Designing a minibinder against YhbY

An isoleucine on an exposed strand stands out among the lysines and arginines of the site addressed here on YhbY, a bacterial RNA-binding protein involved in ribosome assembly. The binder is a helical miniprotein of 85 residues. Every structure and binding verdict below comes from computation, and none from experiment.

Target sequence: MSTNSDKTPPTLNGKQKKHLRGLAHHLEPVVHVGREGLSESLIRSANQALLARELIKVKLGQNCPLARKEAARQIADRTGAALVQLIGRTIILFLPNPELPRDRRIHI

Starting design: NLEPVREFAAYLRRMVRGHRADIRALRRAFARAGKTDDELADAANVIRDIYLEEMDATLERYERENPEQGAIFDALLYEAFLLLQ

Predicted complex (target, then binder):
Amino acid sequence: MSTNSDKTPPTLNGKQKKHLRGLAHHLEPVVHVGREGLSESLIRSANQALLARELIKVKLGQNCPLARKEAARQIADRTGAALVQLIGRTIILFLPNPELPRDRRIHI
Amino acid sequence: NLEPVREFAAYLRRMVRGHRADIRALRRAFARAGKTDDELADAANVIRDIYLEEMDATLERYERENPEQGAIFDALLYEAFLLLQ
Repeated sequence: MSTNSDKTPPTLNGKQKKHLRGLAHHLEPVVHVGREGLSESLIRSANQALLARELIKVKLGQNCPLARKEAARQIADRTGAALVQLIGRTIILFLPNPELPRDRRIHI
Repeated sequence: NLEPVREFAAYLRRMVRGHRADIRALRRAFARAGKTDDELADAANVIRDIYLEEMDATLERYERENPEQGAIFDALLYEAFLLLQ
């Protein structure tokens, strides 16, 4: 597994964040955080989703024990992804993956 | 009891209208000042974040006072967020 969780997240300016929010608009959440919070297995799932898709939504269930802002901070830190947006119980994360084919990479 | 749901929805509609007015004013001011698209986007993000922070605090209160309806409030907030794009 990559050690990206220990690195500085990608820096995004306002135009880049707006672009990514637009792309995320129709995405379904692919990672759901429930009663167990941000377990190691959940972080591994988030990392795998980011490697495959670069841009994902994470949904915090009503039963998630972490405060929403803390969960967003922790998952961004532990995946190395940029936090594009926290809104209610939805977290939008972006992590570019240069190993994807060019037609699968998100241009920011 | 749907009264808190209707109240929160009405609050969110007011916030969306206020945000739109502020963004319109920002665009006019930045156009007059010759600001770049990047400068406008950064400033618009600040305004949106102010609105989202207030809406988020209000969501927390509604969820605390009406815990059984938390998923409904969260869904309403997400819809309002889409309108702040």

In the starting design, Leu77, Tyr78 and Phe81 of binder helix 3 gather around that isoleucine, target Ile87, while helix 2 runs from target Lys15 across to Arg68 and Arg89. Each variant makes one replacement in the current lead, meaning the best binder design so far, and is compared with it. The starting design is the first lead.

Changing Asp74 to Lys gives a far poorer predicted binder. The aspartate, on helix 3, forms a salt bridge with target Lys59, lies against target Arg89 and hydrogen bonds to its backbone. The variant cannot be placed reliably on the target, so its contacts are unknown, but a positive charge between two basic residues is probably repelled. Asp74 stays.

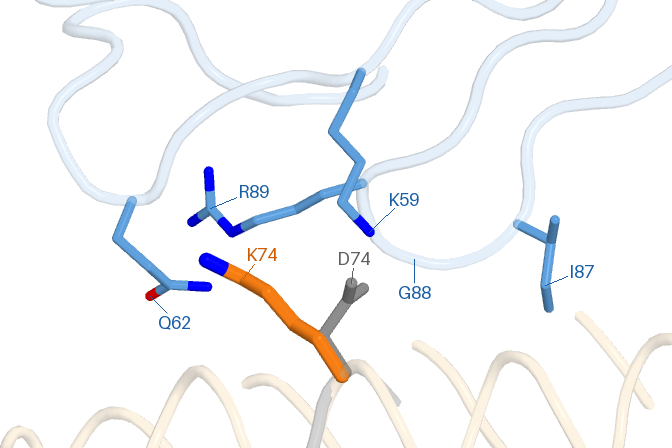
Asp74 to Lys, laid onto the earlier design's pose, with the old side chain in gray, the new one in orange and target residues including Lys59 and Arg89 in blue. Each close-up shows one of several predicted models, with close polar atoms joined by dashes; the text counts only contacts that most of the models share.

With Glu63 to Gln, the design is far less likely to bind, by the model. This helix 2 glutamate pairs with target Arg89, and the variant yields no trustworthy binding arrangement. Glutamine is nearly the same size but neutral, which points to the charge as the important feature. The replacement is dropped.

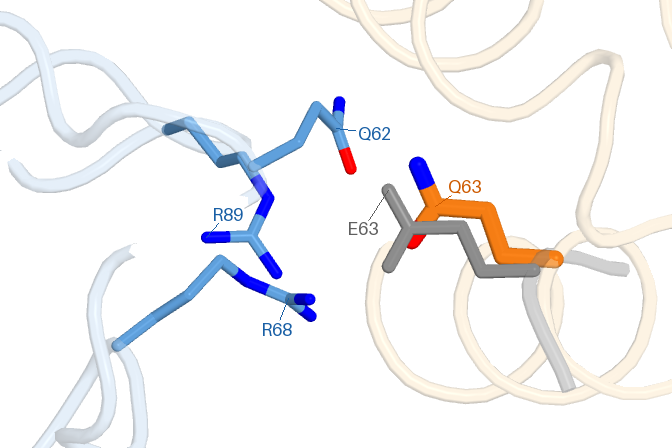
Glu63 to Gln, with target Gln62, Arg68 and Arg89.

Asn45 to Asp, on helix 2, leaves the design about level by the score. Asparagine hydrogen bonds to target Arg21 and the backbone of target Gly14. Aspartate rests against Gly14 and forms salt bridges with target Lys17 and Arg21, while binder Glu53 picks up target Lys69. The new ion pairs may only repay the lost hydrogen bonds and the cost of drawing a charge out of water. The lead keeps Asn45.

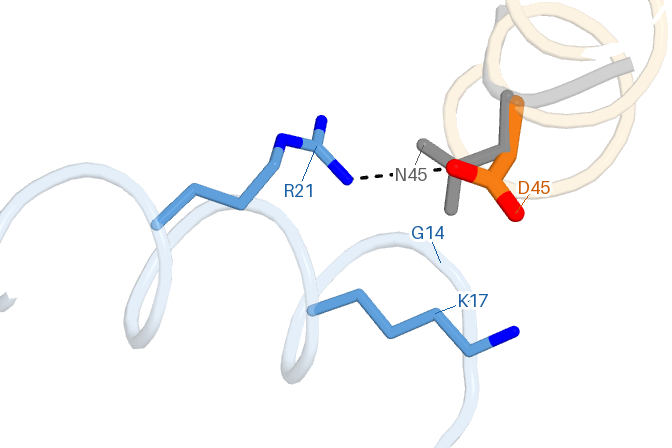
Asn45 to Asp, with target Gly14, Lys17 and Arg21.

Shortening Glu53 to Asp makes neither a better nor a poorer predicted binder. Neither side chain holds a steady contact with the target from this helix 2 position, and the charge is preserved, so there seems little to gain or lose. Glu53 remains.

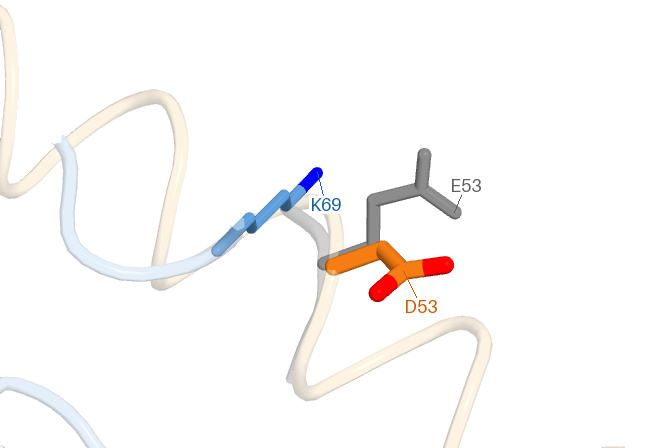
Glu53 to Asp, with target Lys69.

The Leu77 to Tyr variant is far inferior by the score. Leucine on helix 3 sits against target Ile87. Tyrosine keeps that contact and also reaches target Gly88, but binder Asp56 loses its salt bridge with target Arg68, and binder Asp74 loses its hydrogen bond to the backbone of target Arg89. The larger ring probably crowds the spot and shifts its neighbors. Leu77 is retained.

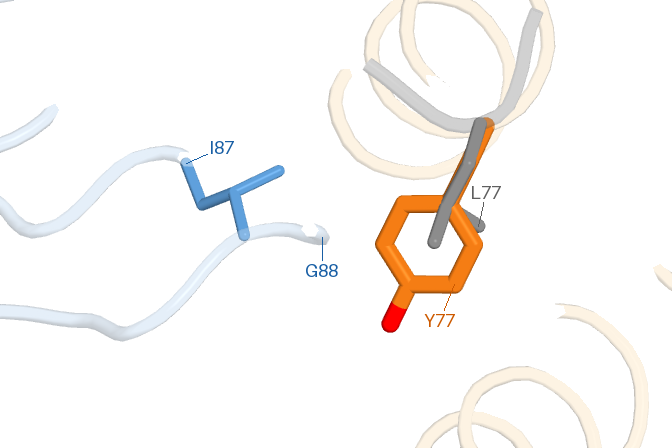
Leu77 to Tyr, with target Ile87 and Gly88.

After Asp42 to Leu, the design is about as likely to bind as before, by the model. Both side chains merely graze target Gly14 from helix 2, so leucine apparently finds little surface to bury. A salt bridge appears between binder Glu53 and target Lys69 without evident benefit, and the starting design remains the current lead.

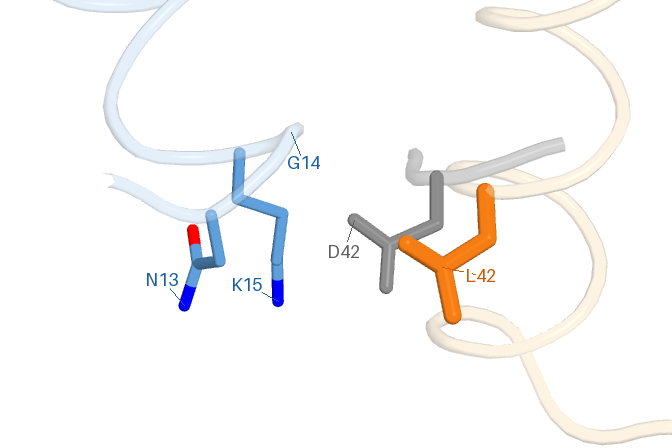
Asp42 to Leu, with target Asn13, Gly14 and Lys15.

Asp56 to Ala produces a better predicted binder. The aspartate on helix 2 forms a salt bridge with target Arg68, which alanine hardly reaches. Other parts of the helix engage instead: binder Asp38 meets target Lys15, and binder Asp49 and Leu52 contact target Gln85, through a hydrogen bond and packing respectively. One reading is that the carboxylate costs more here than its salt bridge returns, and that removing it lets the helix settle. This variant becomes the current lead.

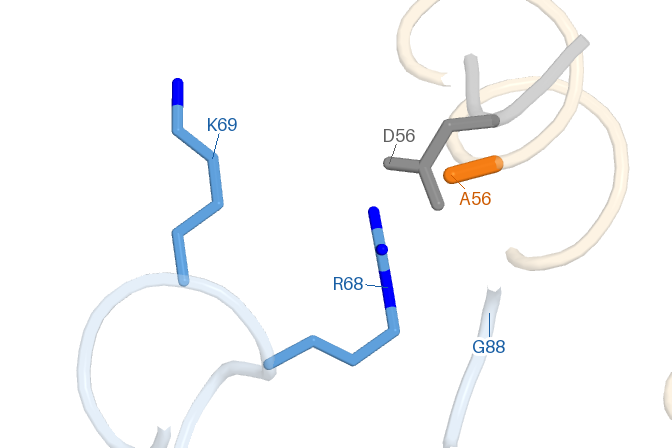
Asp56 to Ala, with target Arg68, Lys69 and Gly88.

Changing Asp38 to Gln makes the design far less likely to bind, by the model. Aspartate, early in helix 2, lies against target Lys15 and pairs with its charge. Glutamine turns to target Asn13, touching it and forming a hydrogen bond. Binder Asn45 gains a hydrogen bond to the backbone of target Gly14, while binder Leu77 loses contact with target Gly88. The neutral bonds appear to be a poor substitute for the ion pair, and Asp38 stays.

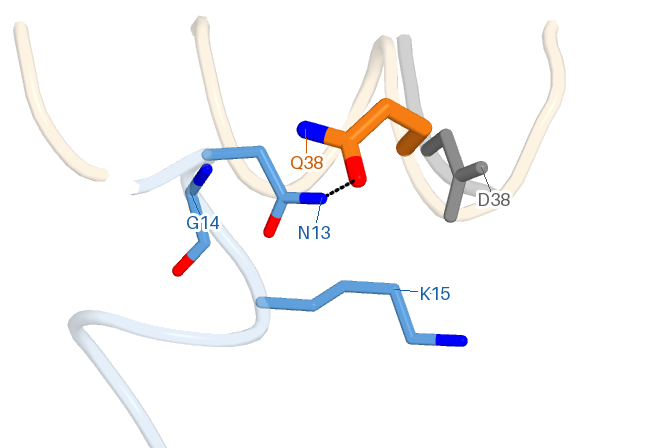
Asp38 to Gln, with target Asn13, Gly14 and Lys15.

The variant carrying Arg48 to Phe is superior by the score. The arginine on helix 2 lies against target Arg21, placing two positive charges close together. Phenylalanine keeps that packing and extends it to target Gln85. The binder's own Gln85 now touches and hydrogen bonds to target Arg21, binder Asn45 replaces Ala41 against target Gly14, and binder Leu77 gives up a contact with target Gly88. The gain plausibly comes from exchanging repulsion for an aromatic ring, generally a good partner for arginine. Phe48 joins Ala56 in the current lead.

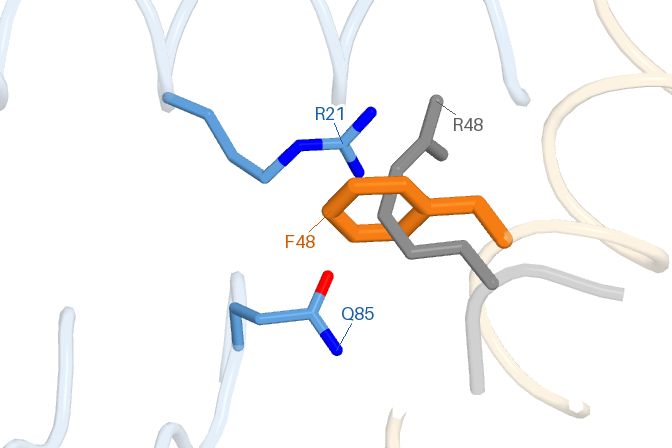
Arg48 to Phe, with target Arg21 and Gln85.

Asp74 to His yields a far poorer predicted binder. Histidine still leans on target Arg89, but it makes neither the hydrogen bond to that residue's backbone nor the salt bridge with target Lys59. Binder Glu63 also loses its pairing with Arg89. Together with the lysine result, this suggests that the position needs a compact negative group, and the lead keeps its aspartate.

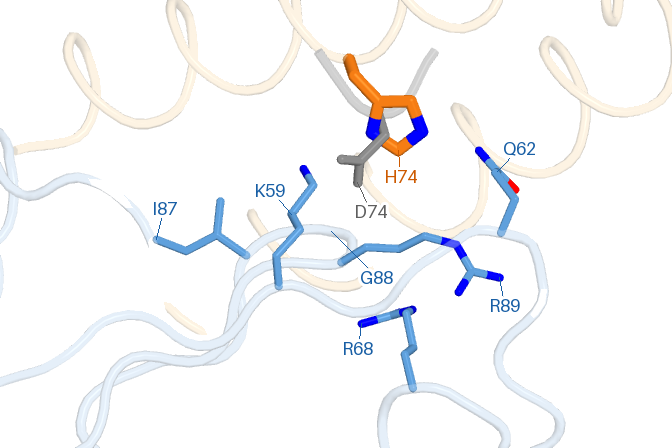
Asp74 to His, with target residues including Lys59, Arg68 and Arg89.

With Leu82 to Met, the design is essentially tied with the current lead by the score. Near the end of helix 3, both side chains rest on target His25. Two nonpolar residues of similar size seem interchangeable here, and Leu82 is kept.

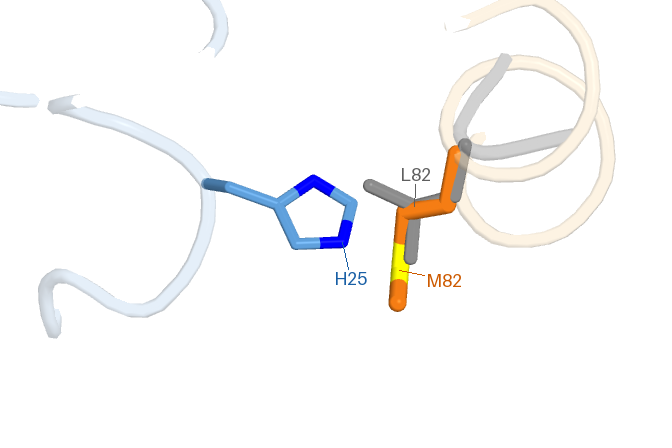
Leu82 to Met, with target His25.

Ala56 to Asn makes the design more likely to bind, by the model. Alanine has no lasting contact with the target, whereas asparagine hydrogen bonds to the backbone of target Leu86 and Gly88. Along the same helix, binder Asn45 packs against target Lys17, binder Asp49 forms a salt bridge with that lysine, and binder Leu59 meets target Gly88. An amide can both donate and accept hydrogen bonds, while a carboxylate can only accept. Facing backbone, aspartate may therefore be a liability, alanine harmless and asparagine useful. The current lead now carries Phe48 and Asn56.

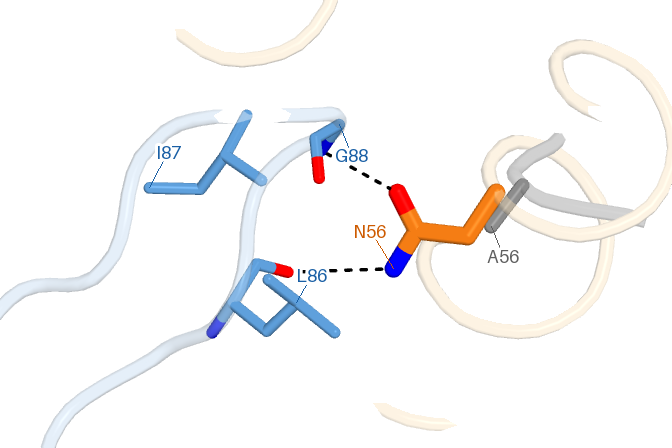
Ala56 to Asn, with target Leu86, Ile87 and Gly88.

Made in this lead, Glu63 to Gln is inferior by the score. Glutamate here forms salt bridges with both target Arg68 and Arg89, and glutamine manages only a hydrogen bond to Arg68. Binder Asp74 also loses its bonds to target Lys59 and the Arg89 backbone, and binder Asp38 no longer packs against target Lys15. The penalty is smaller than in the starting design, but both results suggest that this charge helps hold the binder in place. Glu63 stays.

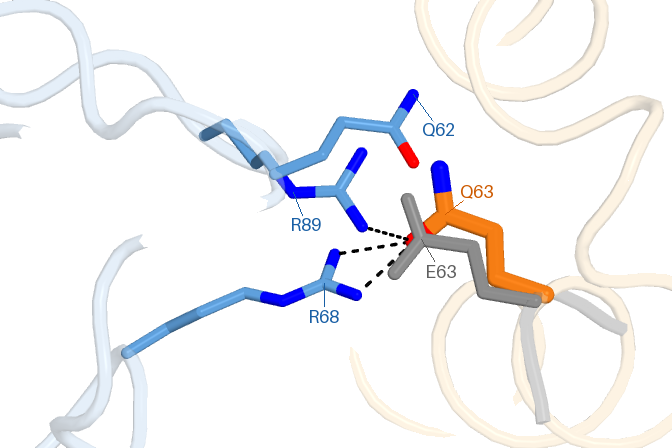
Glu63 to Gln, with target Gln62, Arg68 and Arg89.

Cutting back Leu82 to Gly gives a comparable predicted binder. Glycine scarcely reaches target His25, but binder Tyr78 and Phe81 now lie against that histidine, and Tyr78 hydrogen bonds to its backbone. These neighbors may make up for the missing side chain. The replacement is not carried forward.

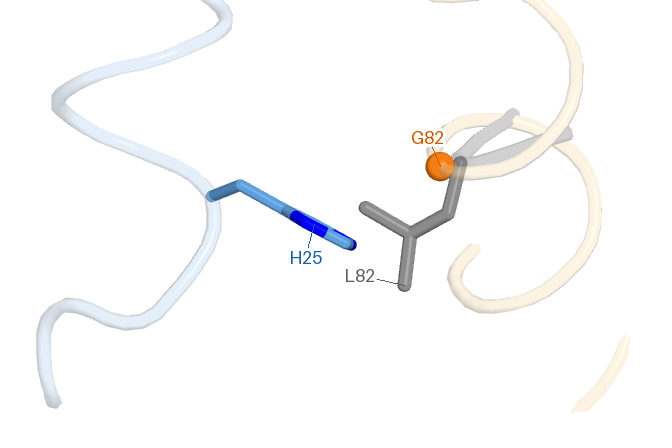
Leu82 to Gly, with target His25.

At the binder's C terminus, Gln85 to Asn leaves binding about equally likely, by the model. Both residues hydrogen bond to target Arg21 and use their own backbone to bond to target Lys18, and asparagine adds some packing against Arg21. Either amide seems able to do the job, so the current lead is unchanged.

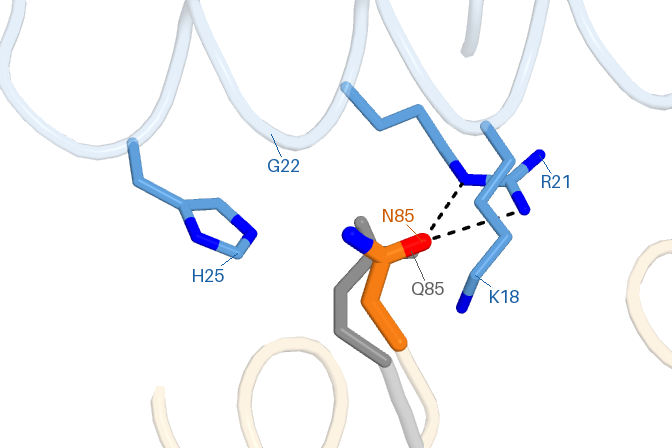
Binder Gln85 to Asn, with target Lys18, Arg21, Gly22 and His25.

The Gly70 to Ala variant is on a par with the current lead by the score. Either residue only brushes target Gln62 from helix 3, and the variant loses the backbone hydrogen bond between binder Gln85 and target Lys18. Alanine generally suits a helix better than glycine, but no advantage shows here, and Gly70 remains.

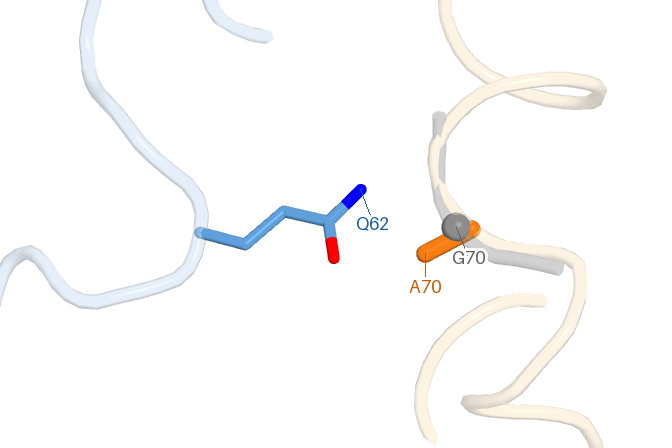
Gly70 to Ala, with target Gln62.

Enlarging Leu82 to Tyr results in about as good a predicted binder as the current lead. Tyrosine keeps the contact with target His25, and also lies against target Arg21 and hydrogen bonds to its backbone. Binder Leu59, Glu63 and Tyr78 gain contacts with target Arg68, Gln62 and His25 respectively, while binder Leu52 leaves target Ile87. The contacts do not explain why these additions bring no benefit. Leu82 stays.

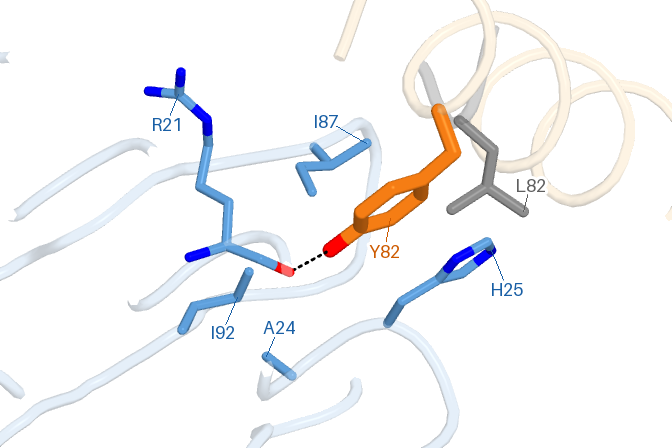
Leu82 to Tyr, with target residues including Arg21, His25 and Ile87.

The best design overall differs from the start by Arg48 to Phe and Asp56 to Asn, the latter reached by way of alanine. It is a far better predicted binder than the starting design, and its interface is modelled with confidence.

Final design: NLEPVREFAAYLRRMVRGHRADIRALRRAFARAGKTDDELADAANVIFDIYLEEMNATLERYERENPEQGAIFDALLYEAFLLLQ

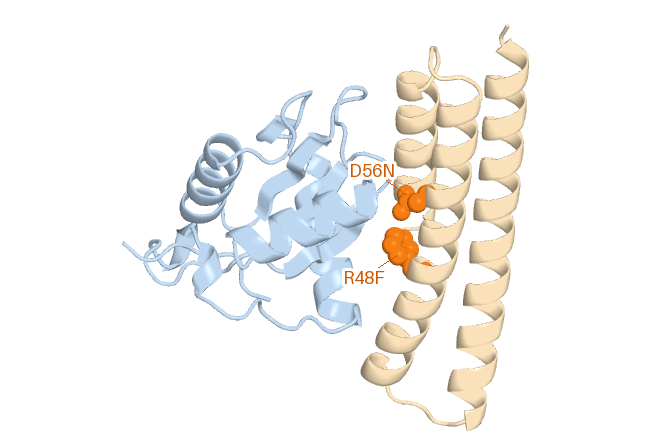
The whole final complex, with the target in pale blue, the binder in pale orange and the changed binder side chains, Phe48 and Asn56, as orange spheres.

The predictions favor a binder that meets this basic surface with acidic side chains at particular places: Asp74 against target Lys59 and the Arg89 backbone, Glu63 between target Arg68 and Arg89, and Asp38 against target Lys15. Between them, binder Leu77 covers target Ile87 along with Leu52, Tyr78 and Phe81, though those three are not varied here. Binder position 48 does better with an aromatic ring beside target Arg21, and position 56 does best with a neutral amide that can bond to the backbone of target Leu86 and Gly88.

The predictions disfavor removing the negative charge at binder positions 38, 63 or 74, putting a bulky tyrosine at 77, or setting an arginine against target Arg21. Acid is not rewarded everywhere, since aspartate is the poorest residue tried at binder position 56 and adds nothing at 45. Binder positions 42, 53, 70, 82 and 85 tolerate the replacements tried, and extra contacts there are not in themselves a reason to expect tighter binding.